The target is the bacterial phosphoenolpyruvate-protein phosphotransferase PtsP.

Target sequence: MLKVLKRIVQEVTAARQLSEALGVLVQQINKAINAEAASVYLIDTKHAEYVLIATEGLNKQAQFRVRISLDSGLVGLVGRREEPINIEDAPAHPDFYHNPLLGEEHLKAFLGVPIIQHRKLYGVLIVQQAEQRHFDDTEESFLITLAAQLGGSLPTQRLQEN

Starting nanobody, numbered sequentially along the chain: QVQLQESGGGLVQPGGSLRLSCAASGFTLTLIAESWVRQAPGEGREWVSDISSGGGIRYYADSVKGRFTIARDNVKNTLYLLMDSLKSDDTAVYYCARYELDEEVGEIDEYWGQGTQVTVSS

Computed backbone of the complex, before any changes:
Amino acid sequence: MLKVLKRIVQEVTAARQLSEALGVLVQQINKAINAEAASVYLIDTKHAEYVLIATEGLNKQAQFRVRISLDSGLVGLVGRREEPINIEDAPAHPDFYHNPLLGEEHLKAFLGVPIIQHRKLYGVLIVQQAEQRHFDDTEESFLITLAAQLGGSLPTQRLQEN
Amino acid sequence: QVQLQESGGGLVQPGGSLRLSCAASGFTLTLIAESWVRQAPGEGREWVSDISSGGGIRYYADSVKGRFTIARDNVKNTLYLLMDSLKSDDTAVYYCARYELDEEVGEIDEYWGQGTQVTVSS
């Protein structure tokens, strides 16, 4: 767990461009916890929306084109609560919002965690599976820790490069 | 703000080739990705291709895969679409889109060009 986490943070930090760093992140998360989809949404405060920036397992054409209102969906719920949301049957959840462009119709299990930097919400990190189950405490702790490291790492690396 | 200007469109016969350009000028922020999107008469916008800021990740719609190539010249700050083996179904206005991050306010900004017409007719 810690060794895998350290390697992922190092690979993300070594990337020089944000979208490529987040692409590496979602691929490595899927490998580490055997998820079917991993995705990162970043907040667009000007339009009060989350924008899908990176996904592995959802439709690639959804990247940059799917926008979810801060008030909508399970992504919105993660952001409003600023805490992990761990759901065994996402389509059955009352806050579920479906966007067919995502290609997530078959996915049941949902774990979303907030990405917070300096007490400010930066985005949401999500993993999903077709199996109807809760993600366990190890999987949840891994994602929480990774999101915390991500919130502290990416803007600092980018500032150093500029 | 960044301004985007497409060029390189025109009339071409089926099987022909064109290279579209999208020059970015003005004040730019951190580039996340760029895209080509097209719109045929009376239709909605159709995604064509994406390229990541570093150029290492490229995606194509199934309808153009193997025929179109997306590329970026970082020195000229210009996005390209090399279109080969053109078909009548490729007739559309082609737009470039640019996605930037304003790290100071945590804002994703989306910019579009004016479009360039591509017409494929025999």

All structures and outcomes here are computed predictions, and real binding may differ.

The first candidate, p.Glu110Gln, removes the charge from a CDR3 glutamate that forms a salt bridge with target Arg67. Computed binding goes down, so the starting design remains the reference, meaning the best design so far. The variant cannot be placed on the target with confidence. Since glutamine is about the same size as glutamate, the lost charge pairing is the likely cause.

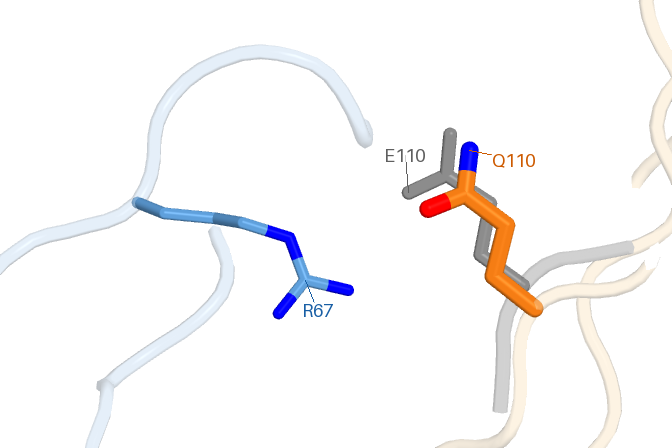
The site of p.Glu110Gln with target Arg67, showing the old side chain in gray, the new one in orange and the target in blue. In every panel, a dashed line is a polar contact in that particular model; the text counts only contacts that most of the models share.

In CDR1, p.Thr30Ser takes a methyl group from a threonine that has no consistent contact with the target. This candidate is predicted to bind worse. Its position on the target is uncertain, and no lost contact of Thr30 explains the result.

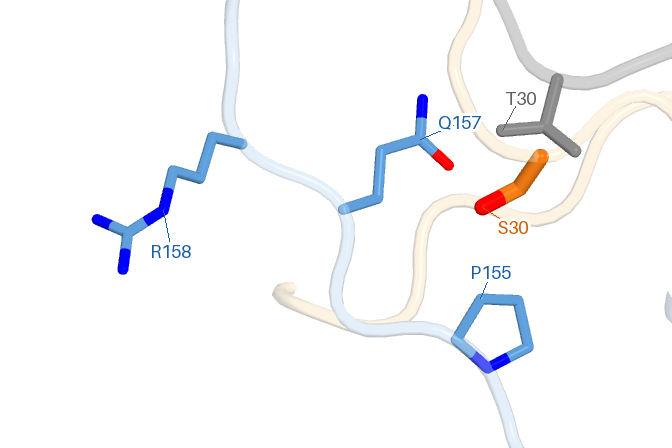
The site of p.Thr30Ser with target Pro155, Gln157 and Arg158.

The substitution p.Thr30Glu replaces the same threonine with a longer, acidic residue. Computed binding again goes down, and no reliable complex emerges. Serine and glutamate both lack threonine's branch next to the backbone, so Thr30 may matter by shaping the loop.

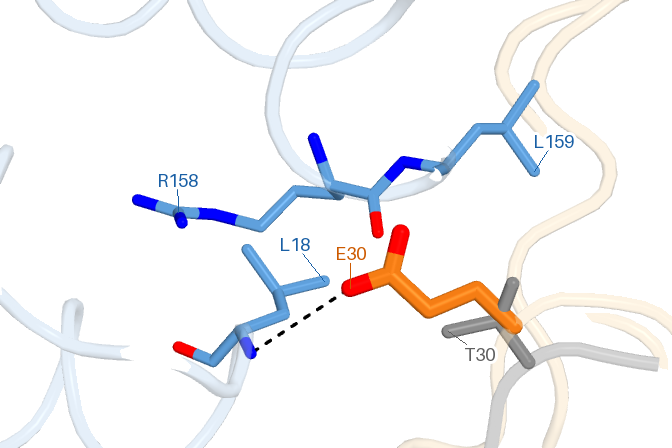
The site of p.Thr30Glu with target Leu18, Arg158 and Leu159.

Also in CDR1, p.Ala33Ser adds a hydroxyl to an alanine that rests against target Phe64. The variant is predicted to bind worse than the reference. Its contacts are too uncertain to describe, but a polar group plausibly pays a price for giving up water beside an aromatic ring.

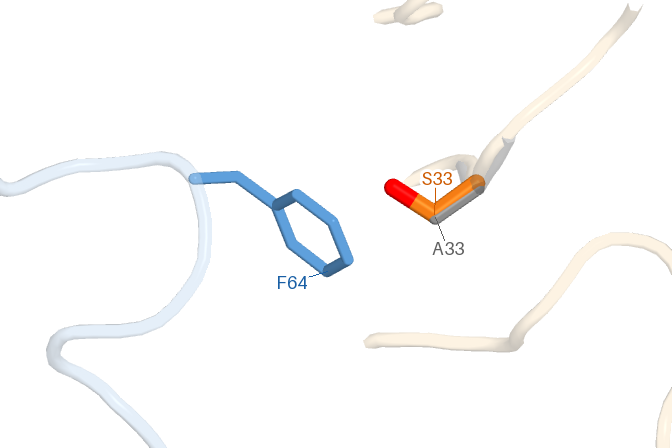
The p.Ala33Ser variant laid onto the reference pose, with target Phe64.

With p.Gly106Asn, CDR3 gains an amide side chain where glycine only grazes target Ile43 and Lys120. Computed binding goes up, and this candidate becomes the reference. Asn106 lies against target Tyr122 and hydrogen-bonds with target Thr45, including backbone to backbone. Elsewhere, binder Asp50 meets target Phe64, binder Tyr99 hydrogen-bonds to target Arg65, and binder Ile108 gains a backbone hydrogen bond to target Asp44. The substitution appears to seat CDR3 more closely, with benefits beyond its own site.

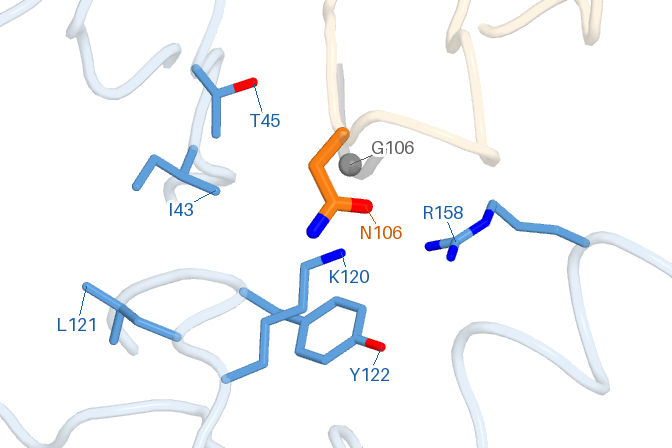
The site of p.Gly106Asn with target residues including Ile43, Thr45, Lys120 and Tyr122.

In CDR2, p.Asp50Ser shortens and neutralizes an aspartate that touches target Phe64 and forms a salt bridge with target Arg65. Computed binding goes down sharply. No dependable pose is found, probably because a hydroxyl cannot replace the carboxylate's attraction to the arginine.

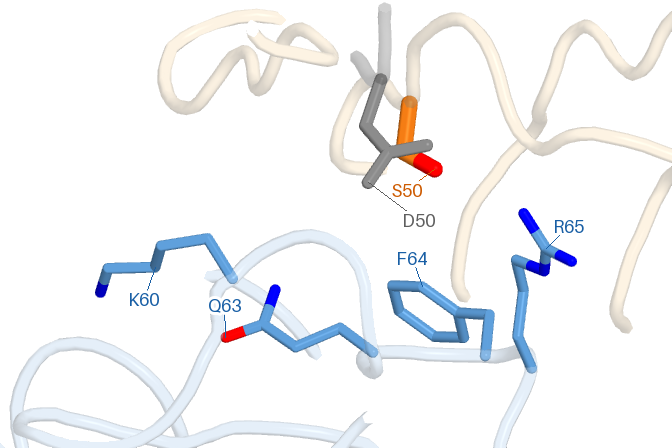
The site of p.Asp50Ser with target Lys60, Gln63, Phe64 and Arg65.

The candidate p.Ala33Met puts a long, nonpolar side chain where the binder's alanine meets target Phe64. It is predicted to bind worse. Met33 still touches that ring, but binder Asp50 no longer does, and the hydrogen bonds from binder Tyr59 to target Lys60 and from binder Tyr99 to target Arg65 disappear. The added bulk may displace its neighbors. Together with the serine result, this suggests a site suited to something both small and nonpolar.

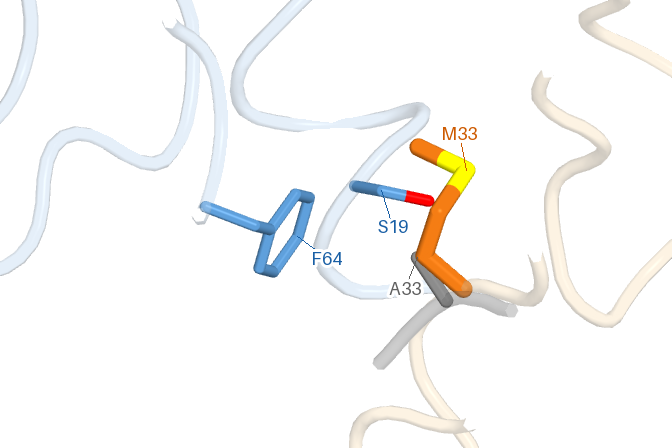
The site of p.Ala33Met with target Ser19 and Phe64.

Next, p.Asn106Tyr places an aromatic ring where the binder's asparagine contacts target Tyr122 and makes backbone hydrogen bonds with target Thr45. Computed binding goes down, so Asn106 stays. Tyr106 lies against target Ile43 and Tyr122 and hydrogen-bonds to the latter's backbone, but the Thr45 bonds are gone. So are those from binder Ile108 to target Asp44 and from binder Tyr59 to target Lys60. The ring's extra contact seems not to repay the loss of backbone pairing.

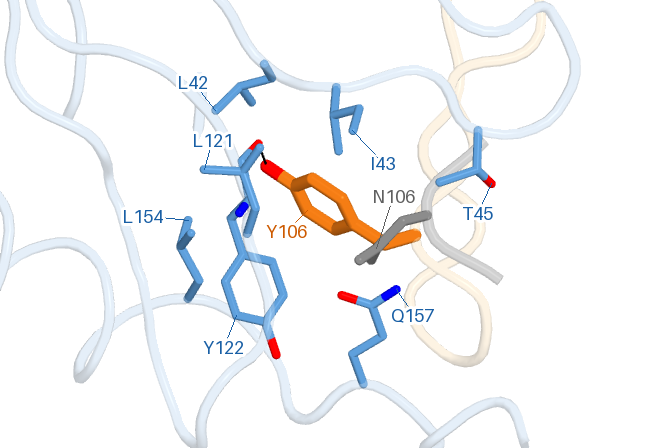
The site of p.Asn106Tyr with target residues including Ile43, Thr45 and Tyr122.

The substitution p.Ser35Asn enlarges a CDR1 serine that hydrogen-bonds to target Arg65. This variant is predicted to bind far worse, and its placement is unresolved. Asparagine can also form hydrogen bonds, so the difficulty probably lies in its size or geometry beside the arginine.

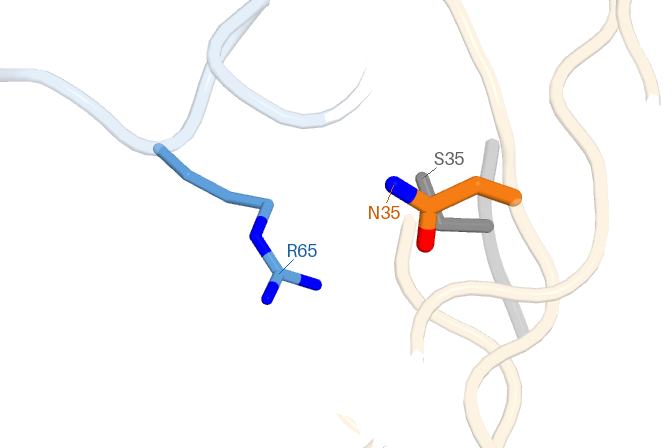
The site of p.Ser35Asn with target Arg65.

In CDR3, p.Ile108Asn puts a polar amide in place of an isoleucine that nestles against target Leu42, Asp44 and Val51 and makes backbone hydrogen bonds to target Asp44 and Arg67. Computed binding goes down steeply. There is no trustworthy pose to inspect, but an amide is likely a poor partner for the hydrophobic leucine and valine on the target's strands.

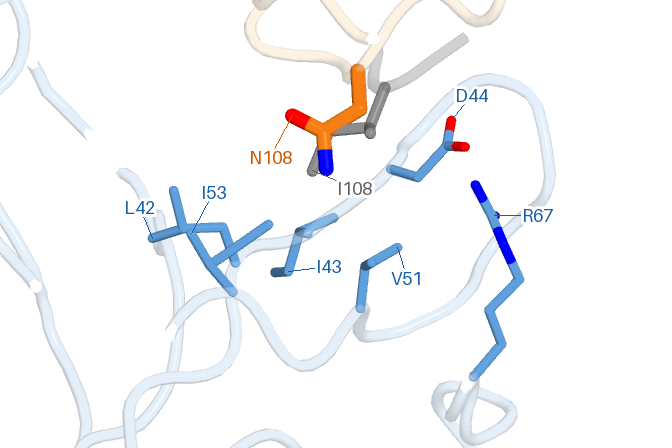
The site of p.Ile108Asn with target residues including Leu42, Asp44, Val51 and Arg67.

At the same position, p.Ile108Leu keeps the size and hydrophobicity of the side chain facing target Leu42 and Val51 while moving its branch point. It too is predicted to bind far worse, with no well-defined complex. Hydrophobicity alone therefore seems insufficient. Isoleucine's branch next to the backbone may both fit this surface and favor the extended conformation that its backbone hydrogen bonds need.

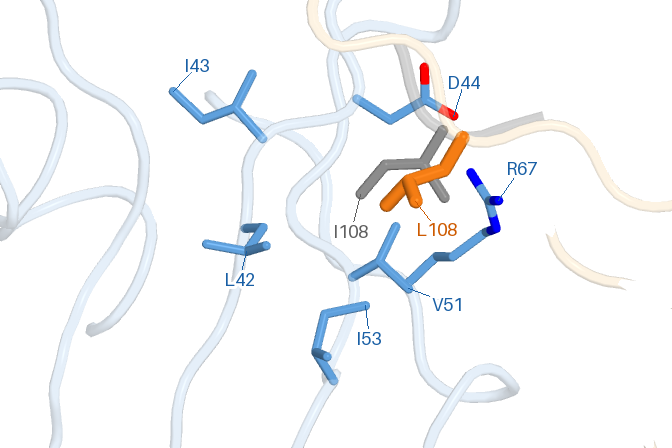
The site of p.Ile108Leu with target residues including Leu42, Val51 and Ile53.

In CDR1, p.Ile32Gln introduces a polar side chain at a residue that makes a backbone hydrogen bond to target Ser19. Computed binding goes down. Gln32 keeps that bond, adds another to the backbone of Ser19, and touches target Ser19 and Phe64, while binder Asp50 loses contact with Phe64. The contacts alone do not clearly explain the outcome, though partly burying an amide may cost more than the new bond returns.

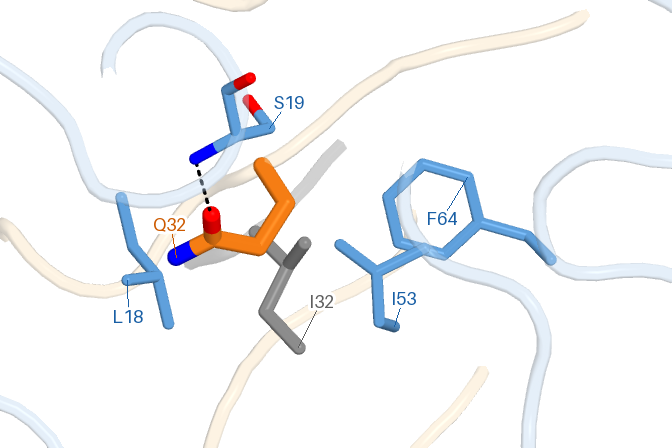
The site of p.Ile32Gln with target Leu18, Ser19, Ile53 and Phe64.

The candidate p.Ser35Met exchanges the binder hydroxyl that bonds to target Arg65 for a long thioether side chain. It is predicted to bind much worse, and its contacts cannot be assigned reliably. Both a polar and a nonpolar enlargement fare badly here, which suggests that there is room for little more than serine.

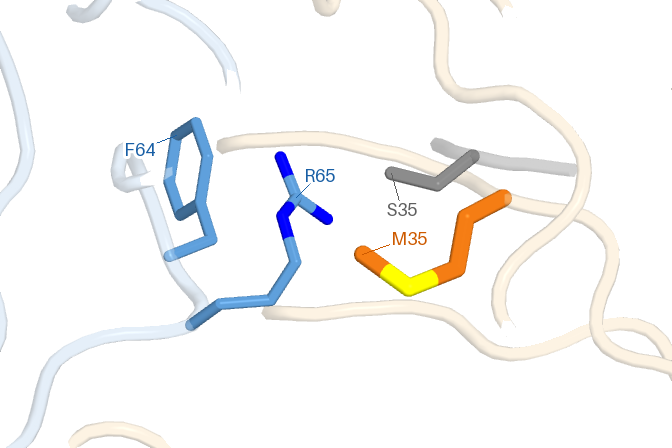
The site of p.Ser35Met with target Phe64 and Arg65.

With p.Asp50Val, a branched hydrocarbon replaces the binder aspartate that touches target Phe64 and pairs with target Arg65. Computed binding goes down by a wide margin, leaving no convincing pose. Valine could in principle lie against the ring, but like serine it is uncharged, which points to the salt bridge as the main contribution of Asp50.

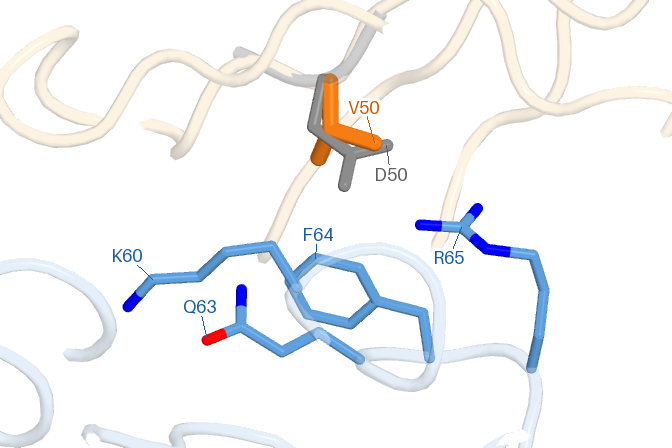
The p.Asp50Val variant laid onto the reference pose, with target Lys60, Gln63, Phe64 and Arg65.

In CDR2, p.Ile57Phe sets an aromatic ring where isoleucine leans on target Glu20. This candidate is predicted to bind far better and becomes the reference, with Asn106 retained. Phe57 extends along a target helix, touching Glu20, Gly23, Val24 and Gln27. Binder Ser53 gains a hydrogen bond to target Ser19, while binder Tyr59 loses its bond to target Lys60. Having no side chain, target Gly23 probably leaves a shallow hollow that a flat ring covers well.

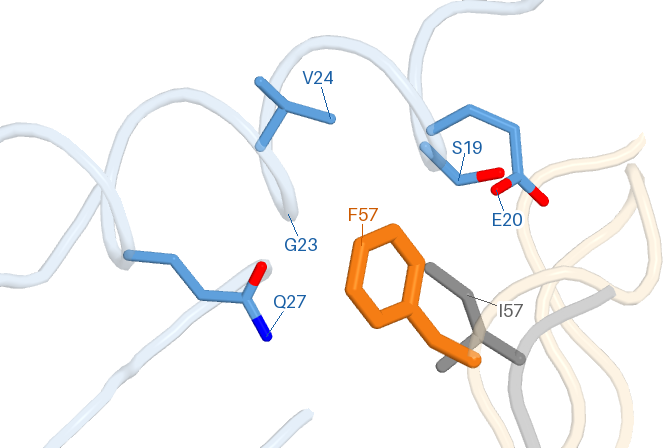
The site of p.Ile57Phe with target Ser19, Glu20, Gly23, Val24 and Gln27.

The substitution p.Tyr99Asn shortens a CDR3 residue that sits against target Phe64 and hydrogen-bonds to target Arg65. Relative to the new reference, computed binding goes down. Asn99 still touches Phe64, but neither it nor binder Ser35 now bonds to Arg65. Tyrosine's reach may help hold the arginine where the serine can also engage it.

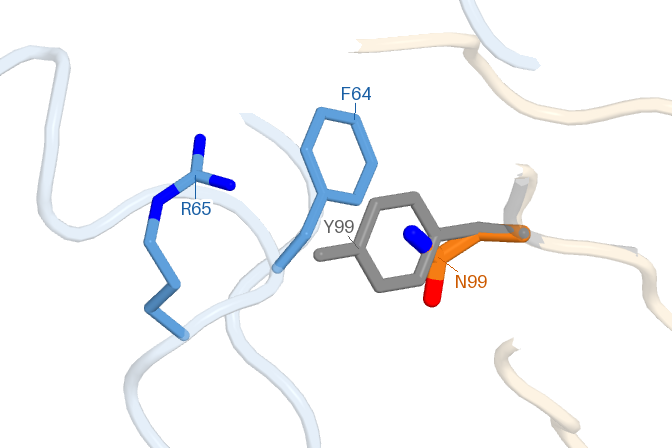
The site of p.Tyr99Asn with target Phe64 and Arg65.

In CDR1, p.Ile32Leu moves the branch of an isoleucine that, in the current reference, touches target Phe64 and makes a backbone hydrogen bond to target Ser19. Computed binding goes up, and the substitution is kept. Leu32 has the same contacts, so they do not account for the gain. Leucine may simply fit more comfortably while avoiding the polarity of glutamine.

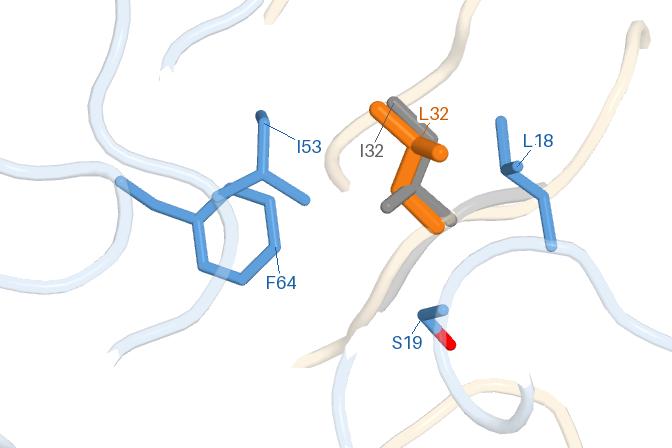
The site of p.Ile32Leu with target Leu18, Ser19, Ile53 and Phe64.

The highest-ranked design of the series combines p.Ile32Leu, p.Ile57Phe and p.Gly106Asn. It is predicted to bind far better than the starting nanobody, and its interface is modelled with confidence.

Its sequence is: QVQLQESGGGLVQPGGSLRLSCAASGFTLTLLAESWVRQAPGEGREWVSDISSGGGFRYYADSVKGRFTIARDNVKNTLYLLMDSLKSDDTAVYYCARYELDEEVNEIDEYWGQGTQVTVSS

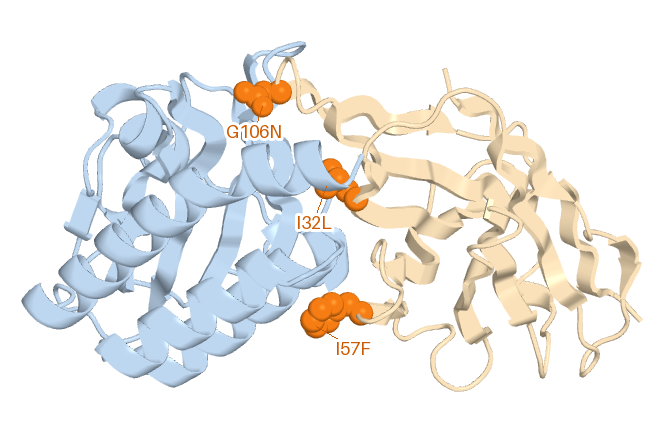
The whole final complex, with the target in pale blue, the binder in pale orange and the side chains that differ from the start as orange spheres.

The predictions favor a binder that closely surrounds target Phe64 and Arg65. The arginine is best served by a negative charge at binder position 50, a small hydroxyl at 35 and the long reach of tyrosine at 99, with framework Trp47 alongside. The phenylalanine is best matched by nonpolar neighbors, a small alanine at binder position 33 and leucine at 32.

Along the target helix from Glu20 to Gln27, the predictions favor phenylalanine at binder position 57, the source of the largest single gain in computed binding. Binder residues 52 to 56, which are not varied here, add hydrogen bonds to target Gln17, Ser19 and Glu20. In CDR3, the preference is for isoleucine at 108 against target Leu42 and Val51, and for asparagine at 106 to pair with the backbone of target Thr45. Binder Glu110 and Thr30 are also worth keeping, although both are tested only in the starting design and neither is among the final contacts.

The changes that the predictions disfavor are removing the charge at binder position 50 or 110, enlarging 33 or 35, shortening 99, placing tyrosine at 106, and putting polar side chains at 32, 33 or 108. Even isomers need to be judged site by site, since exchanging isoleucine for leucine raises computed binding at 32 and sharply lowers it at 108.